A designed antibody Fv against a MerR family regulator

A methionine, set in a helix just after two consecutive prolines, marked the site on this target, a MerR family transcriptional regulator from Actinomycetes. The sequence may represent one domain of the protein. All structures and binding effects described here were computed, not measured.

Target: MAVASELTGVNPPMLRAYEAKGLITPHRTAGGTRRYSADDIADVNRISDLLDEGLNLAGVEAVLDLEEQNRALRAENDRLRKGPQTRDQDGDSDGDSDGD

Starting Fv: VH: QVQLPESGPRLVKPSETLSLTCSVSGESISTSNLIWTWIRQHPGKGLEWIGNILTNGQTNYSPSLKTRLTISIDTSKNQFYLRLNSATAADTAVYYCARSYVYKGRKYYQFGGLDVWGQGTTVTVSS VL: DIVMTQSPLSLPVTPGEPASISCRSSQSLTDPLEFSFLDWYLQKPGQSPQLLIYLADLRDSGVPDRFSGSGSGTYFTLKISRVEAEDVGVYYCMQSLQTPATFGQGTKVEIK

HC and LC mark the antibody's heavy and light chains. Numbering runs sequentially along each chain rather than by an antibody scheme.

Step 1. LC F35Y gave a poorer predicted binder than the starting design. In CDR-L1, phenylalanine had rested against target M14, L51 and L57. A hydroxyl may have suited that greasy patch badly, but the variant could not be placed reliably. The start remained the current lead.

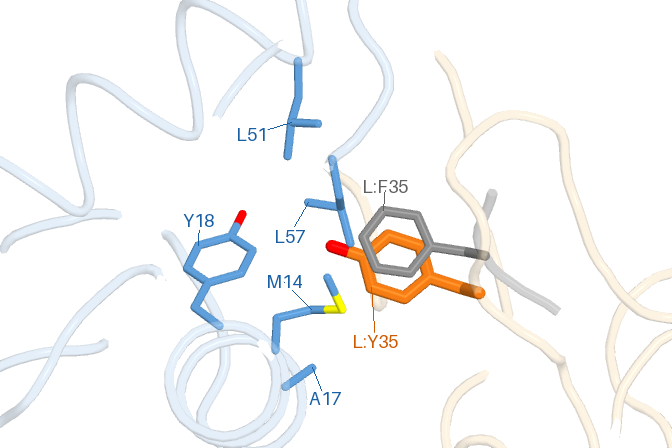
LC F35Y near target M14, L51 and L57, with the old side chain gray, the new one orange and target residues blue. Each close-up shows one of several predicted models, with close polar atoms joined by dashes; only those that persist from model to model count as bonds in the text.

Step 2. HC Y101F with LC F35W left predicted binding about the same, and neither was kept. HC F101 in CDR-H3 retained target N11 and P13 but lost P12, while LC W35 retained target M14 and L57 but lost L51. Both positions apparently tolerated another ring.

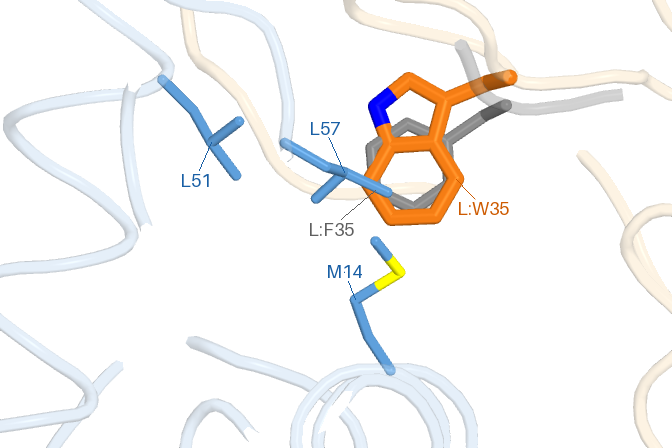
LC F35W beside target M14, L51 and L57.

Step 3. HC Y101F alone made no appreciable difference to expected affinity and was set aside. The ring again met target N11 and P13 without P12, suggesting that the hydroxyl contributed little.

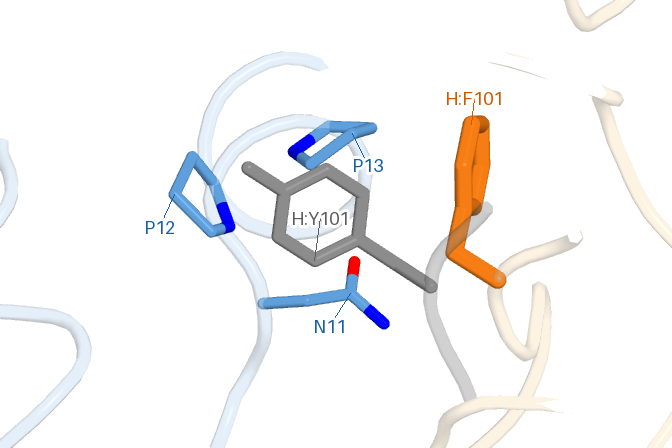
HC Y101F beside target N11, P12 and P13.

Step 4. HC G112I was expected to enhance affinity. This CDR-H3 glycine had made no lasting contact, whereas isoleucine reached target P13 and M14, probably filling empty space against two nonpolar side chains. The variant became the current lead.

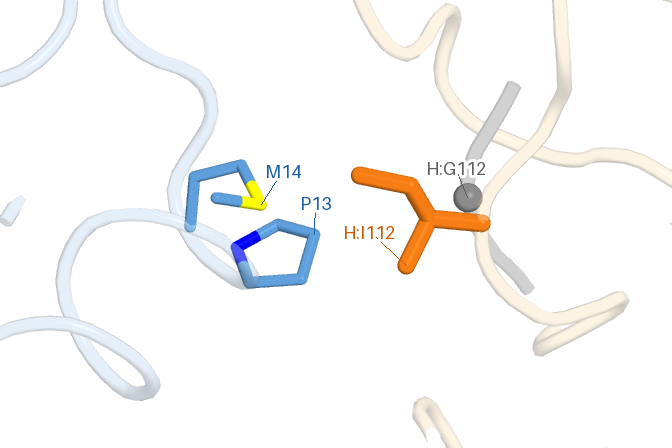
HC G112I with target P13 and M14.

Step 5. HC I112R made the design far less likely to bind, by the model. No dependable bound arrangement emerged. A charged group was presumably a poor substitute for isoleucine against target P13 and M14, which offered no countercharge. HC I112 stayed.

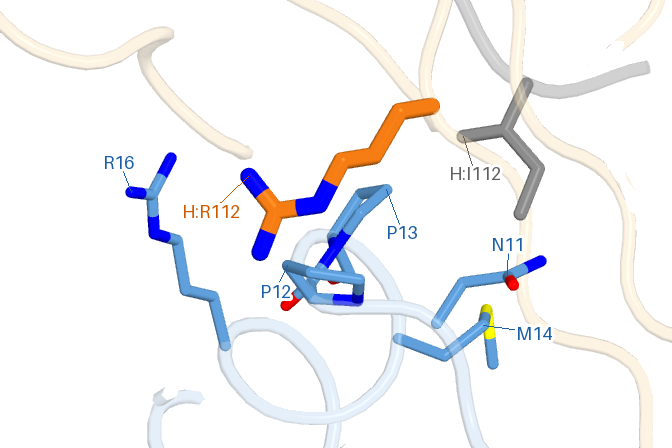
HC I112R laid onto the earlier design's pose, near target N11, P13, M14 and R16.

Step 6. Together, LC P32S, E34G and L55Y were expected to hurt binding. LC S32 only grazed target N56, as proline had, and LC G34 gave up glutamate's hydrogen bond and packing with that residue. In CDR-L2, LC Y55 turned light contact with target M14 and A17 into closer packing, and HC N33 settled against target N11. The lost bond or a floppier CDR-L1 may have outweighed these gains. All three changes were dropped.

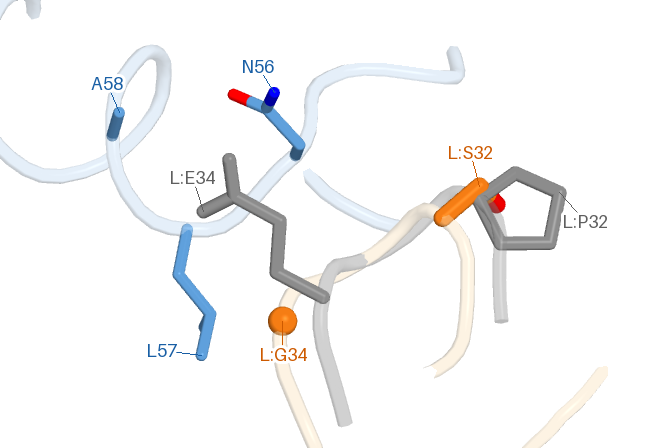
LC E34G and P32S near target N56, L57 and A58.

Step 7. LC L33M with F35Y was expected to reduce affinity and was not kept. LC L33 had skimmed target L51 and G54 through L57; methionine skimmed only L55 through L57. LC Y35 added target A17 and K21 to M14 and L57, but LC E34 lost its hydrogen bond and packing with target N56. Tyrosine's wider reach thus guaranteed no benefit, although the two changes could not be separated.

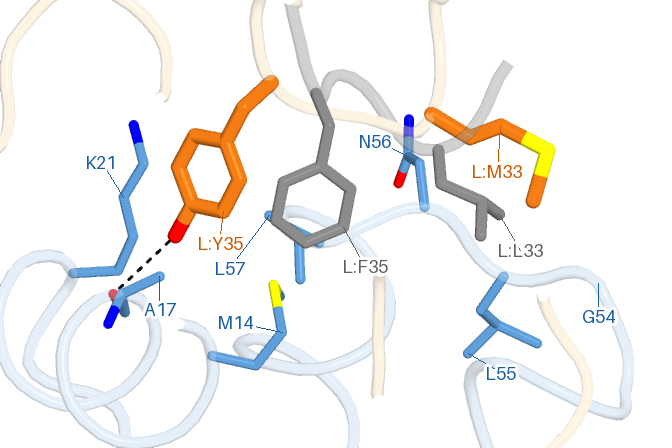
LC F35Y and L33M among target M14, A17, K21, N56 and L57.

Step 8. HC N33L, HC Y101W and LC F35W produced a better predicted binder, which became the current lead. In CDR-H1, HC L33 leaned on target N11, where asparagine had only brushed G9 and N11. HC W101 kept target N11, P12 and P13. LC W35 extended beyond target M14 and L57 to A17, Y18 and K21, and framework residue LC Y54 gained a hydrogen bond to target R16. Broader packing plausibly helped, but no single change could be credited.

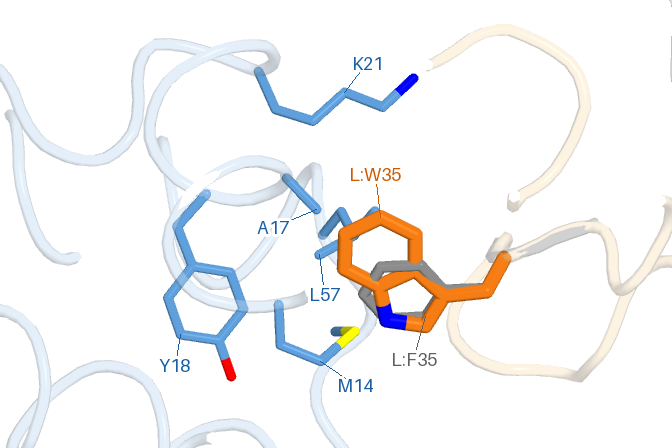
LC F35W with target M14, A17, Y18, K21 and L57.

Step 9. With HC R106K, LC W35I and LC L58F, binding became less likely, by the model. HC K106 lost arginine's faint contact with target G54, and LC I35 held none of tryptophan's contacts. LC F58 spread from target A17 to A20 and K21. However, the hydrogen bond from LC E34 to target N56 disappeared, as did the salt bridge from LC D57 to target K21. The losses probably dominated, and the current lead stood.

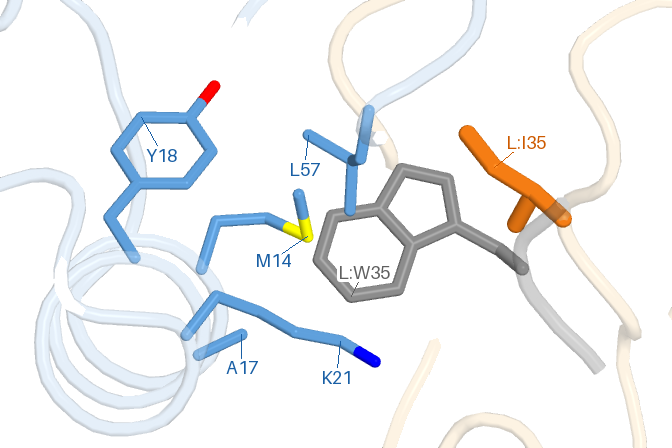
LC W35I near target M14, A17, Y18, K21 and L57.

Step 10. HC W101Y, HC Y103H and LC W35I were expected to help binding, and all were carried forward. HC Y101 kept target N11, P12 and P13, and HC H103 lay against target M14 as tyrosine had. This time LC I35 held target M14, A17 and Y18, releasing K21 and L57. HC L33 gained target S5, while LC P32 met target N56 and formed a backbone-to-backbone hydrogen bond with target L57. Hydrogen bonds from LC E34 to target N56 and from LC Y54 to the target P13 backbone were lost, along with the LC D57 salt bridge. The interface seemed to have resettled, suggesting that the fit of LC I35 depended on its accompanying changes.

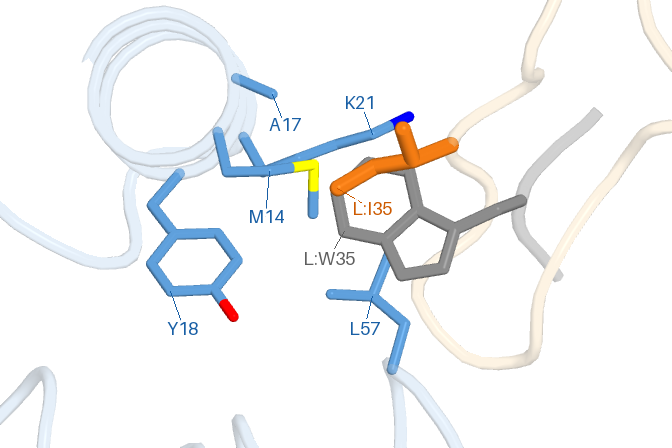
LC W35I alongside target M14, A17, Y18, K21 and L57.

Step 11. The reversal HC H103Y gave a far poorer predicted binder, so histidine stayed. It had contacted target M14, whereas the tyrosine variant had no trustworthy placement. Because tyrosine had met M14 in earlier designs, the preference for the smaller ring may have been specific to the resettled interface.

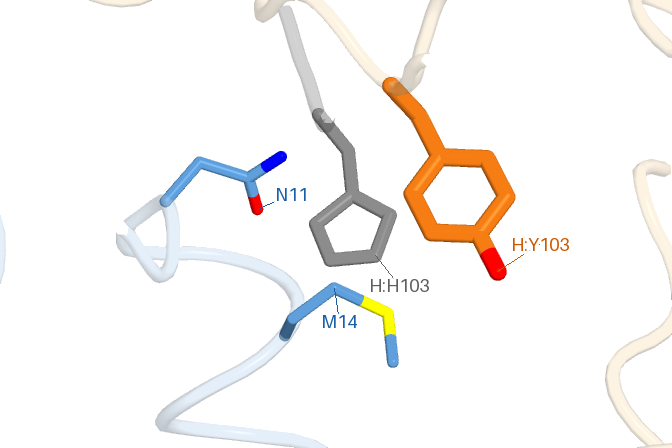
HC H103Y beside target N11 and M14.

Step 12. LC S36N with L58F was expected to enhance affinity, and both entered the current lead. Neither residue at LC 36 contacted the target steadily, and LC F58 covered target R16 and A17 just as leucine had. The contacts did not explain the gain.

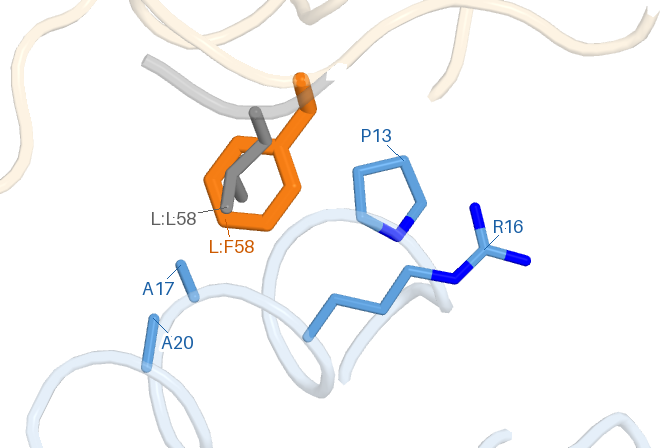
LC L58F with target P13, R16, A17 and A20.

Step 13. HC Y101F, HC I112R and LC P32K were expected to reduce affinity greatly and were discarded. HC F101 still covered target N11 through P13, and HC R112 still met target P13 and M14. LC K32 kept the backbone bond to target L57 and added packing on N56. No lost contact accounted for the decline, but step 5 pointed to arginine's charge on a nonpolar surface as a likely contributor.

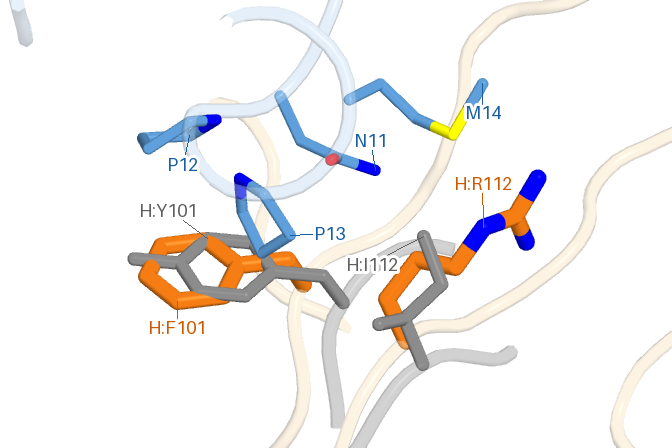
HC Y101F and I112R near target N11, P12, P13 and M14.

Step 14. HC L33W, LC L33V and LC F58Y left the design far less likely to bind, by the model, and none was retained. Previously, HC L33 had covered target S5, G9 and N11; LC L33 had nestled among target Y18, L23, L51, L57 and V60; and LC F58 had met target R16 and A17. Tryptophan may have been too bulky or valine too short, but without a credible complex the cause remained open.

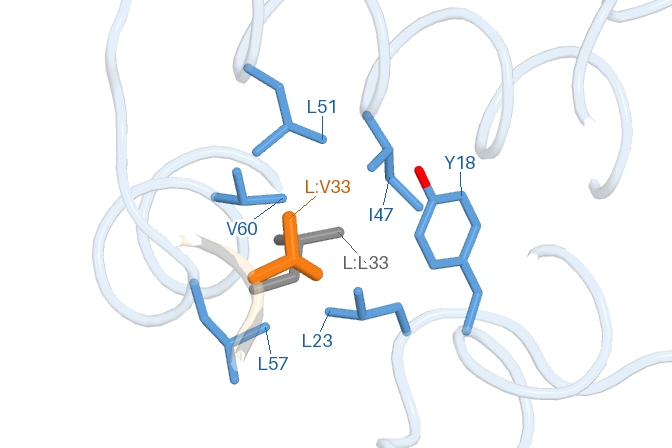
LC L33V among target Y18, L23, I47, L51, L57 and V60.

Step 15. HC V102P, HC I112L and LC L55F were expected to hurt binding badly and were rejected. HC P102 preserved a backbone hydrogen bond to target N11. HC L112 kept target P13 but lost M14, while LC F55 extended from target P13 to M14 and A17. HC L33 lost target S5, G9 and N11, suggesting that added LC packing could not offset a loosened HC grip.

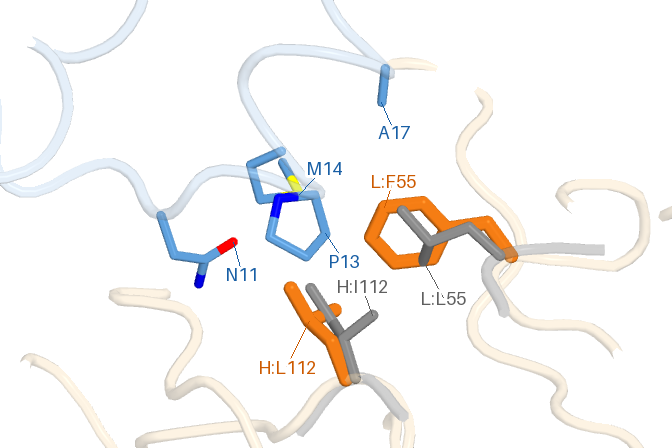
LC L55F and HC I112L with target N11, P13, M14 and A17.

The best design came from step 12 and was a far better predicted binder than the start, with a confidently modelled interface. It carried HC N33L, Y103H and G112I, and LC F35I, S36N and L58F.

Final Fv: VH: QVQLPESGPRLVKPSETLSLTCSVSGESISTSLLIWTWIRQHPGKGLEWIGNILTNGQTNYSPSLKTRLTISIDTSKNQFYLRLNSATAADTAVYYCARSYVHKGRKYYQFIGLDVWGQGTTVTVSS VL: DIVMTQSPLSLPVTPGEPASISCRSSQSLTDPLEINFLDWYLQKPGQSPQLLIYLADFRDSGVPDRFSGSGSGTYFTLKISRVEAEDVGVYYCMQSLQTPATFGQGTKVEIK

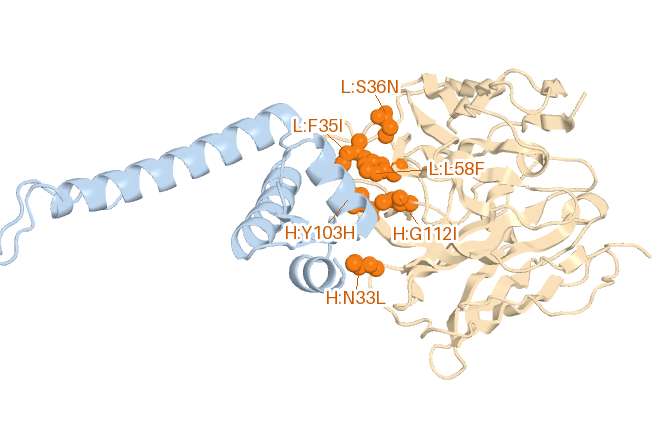
The final complex, with the target pale blue, the binder pale orange and side chains that differ from the start as orange spheres.

The predictions favored nonpolar cover for target P13 and M14, most clearly from isoleucine at HC 112, supported by LC I35, F37, Y54 and L55. In the final setting they strongly preferred histidine to tyrosine at HC 103. Around target N11, they favored leucine at HC 33, an aromatic ring at HC 101 and a backbone hydrogen bond from HC V102. LC L33 supplied an aliphatic side chain to the hydrophobic cluster around target Y18 and L57, and LC F58 a ring over target R16 and A17. Hydrogen bonds linked LC P32 to target L57, LC E34 to target K21, LC Y54 to target R16 and HC R106 to target L55.

The predictions disfavored arginine at HC 112 and tyrosine at LC 35. Replacing either chain's L33 or putting an aromatic ring at LC 55 also accompanied poorer predicted binding, though these were tested only alongside other changes.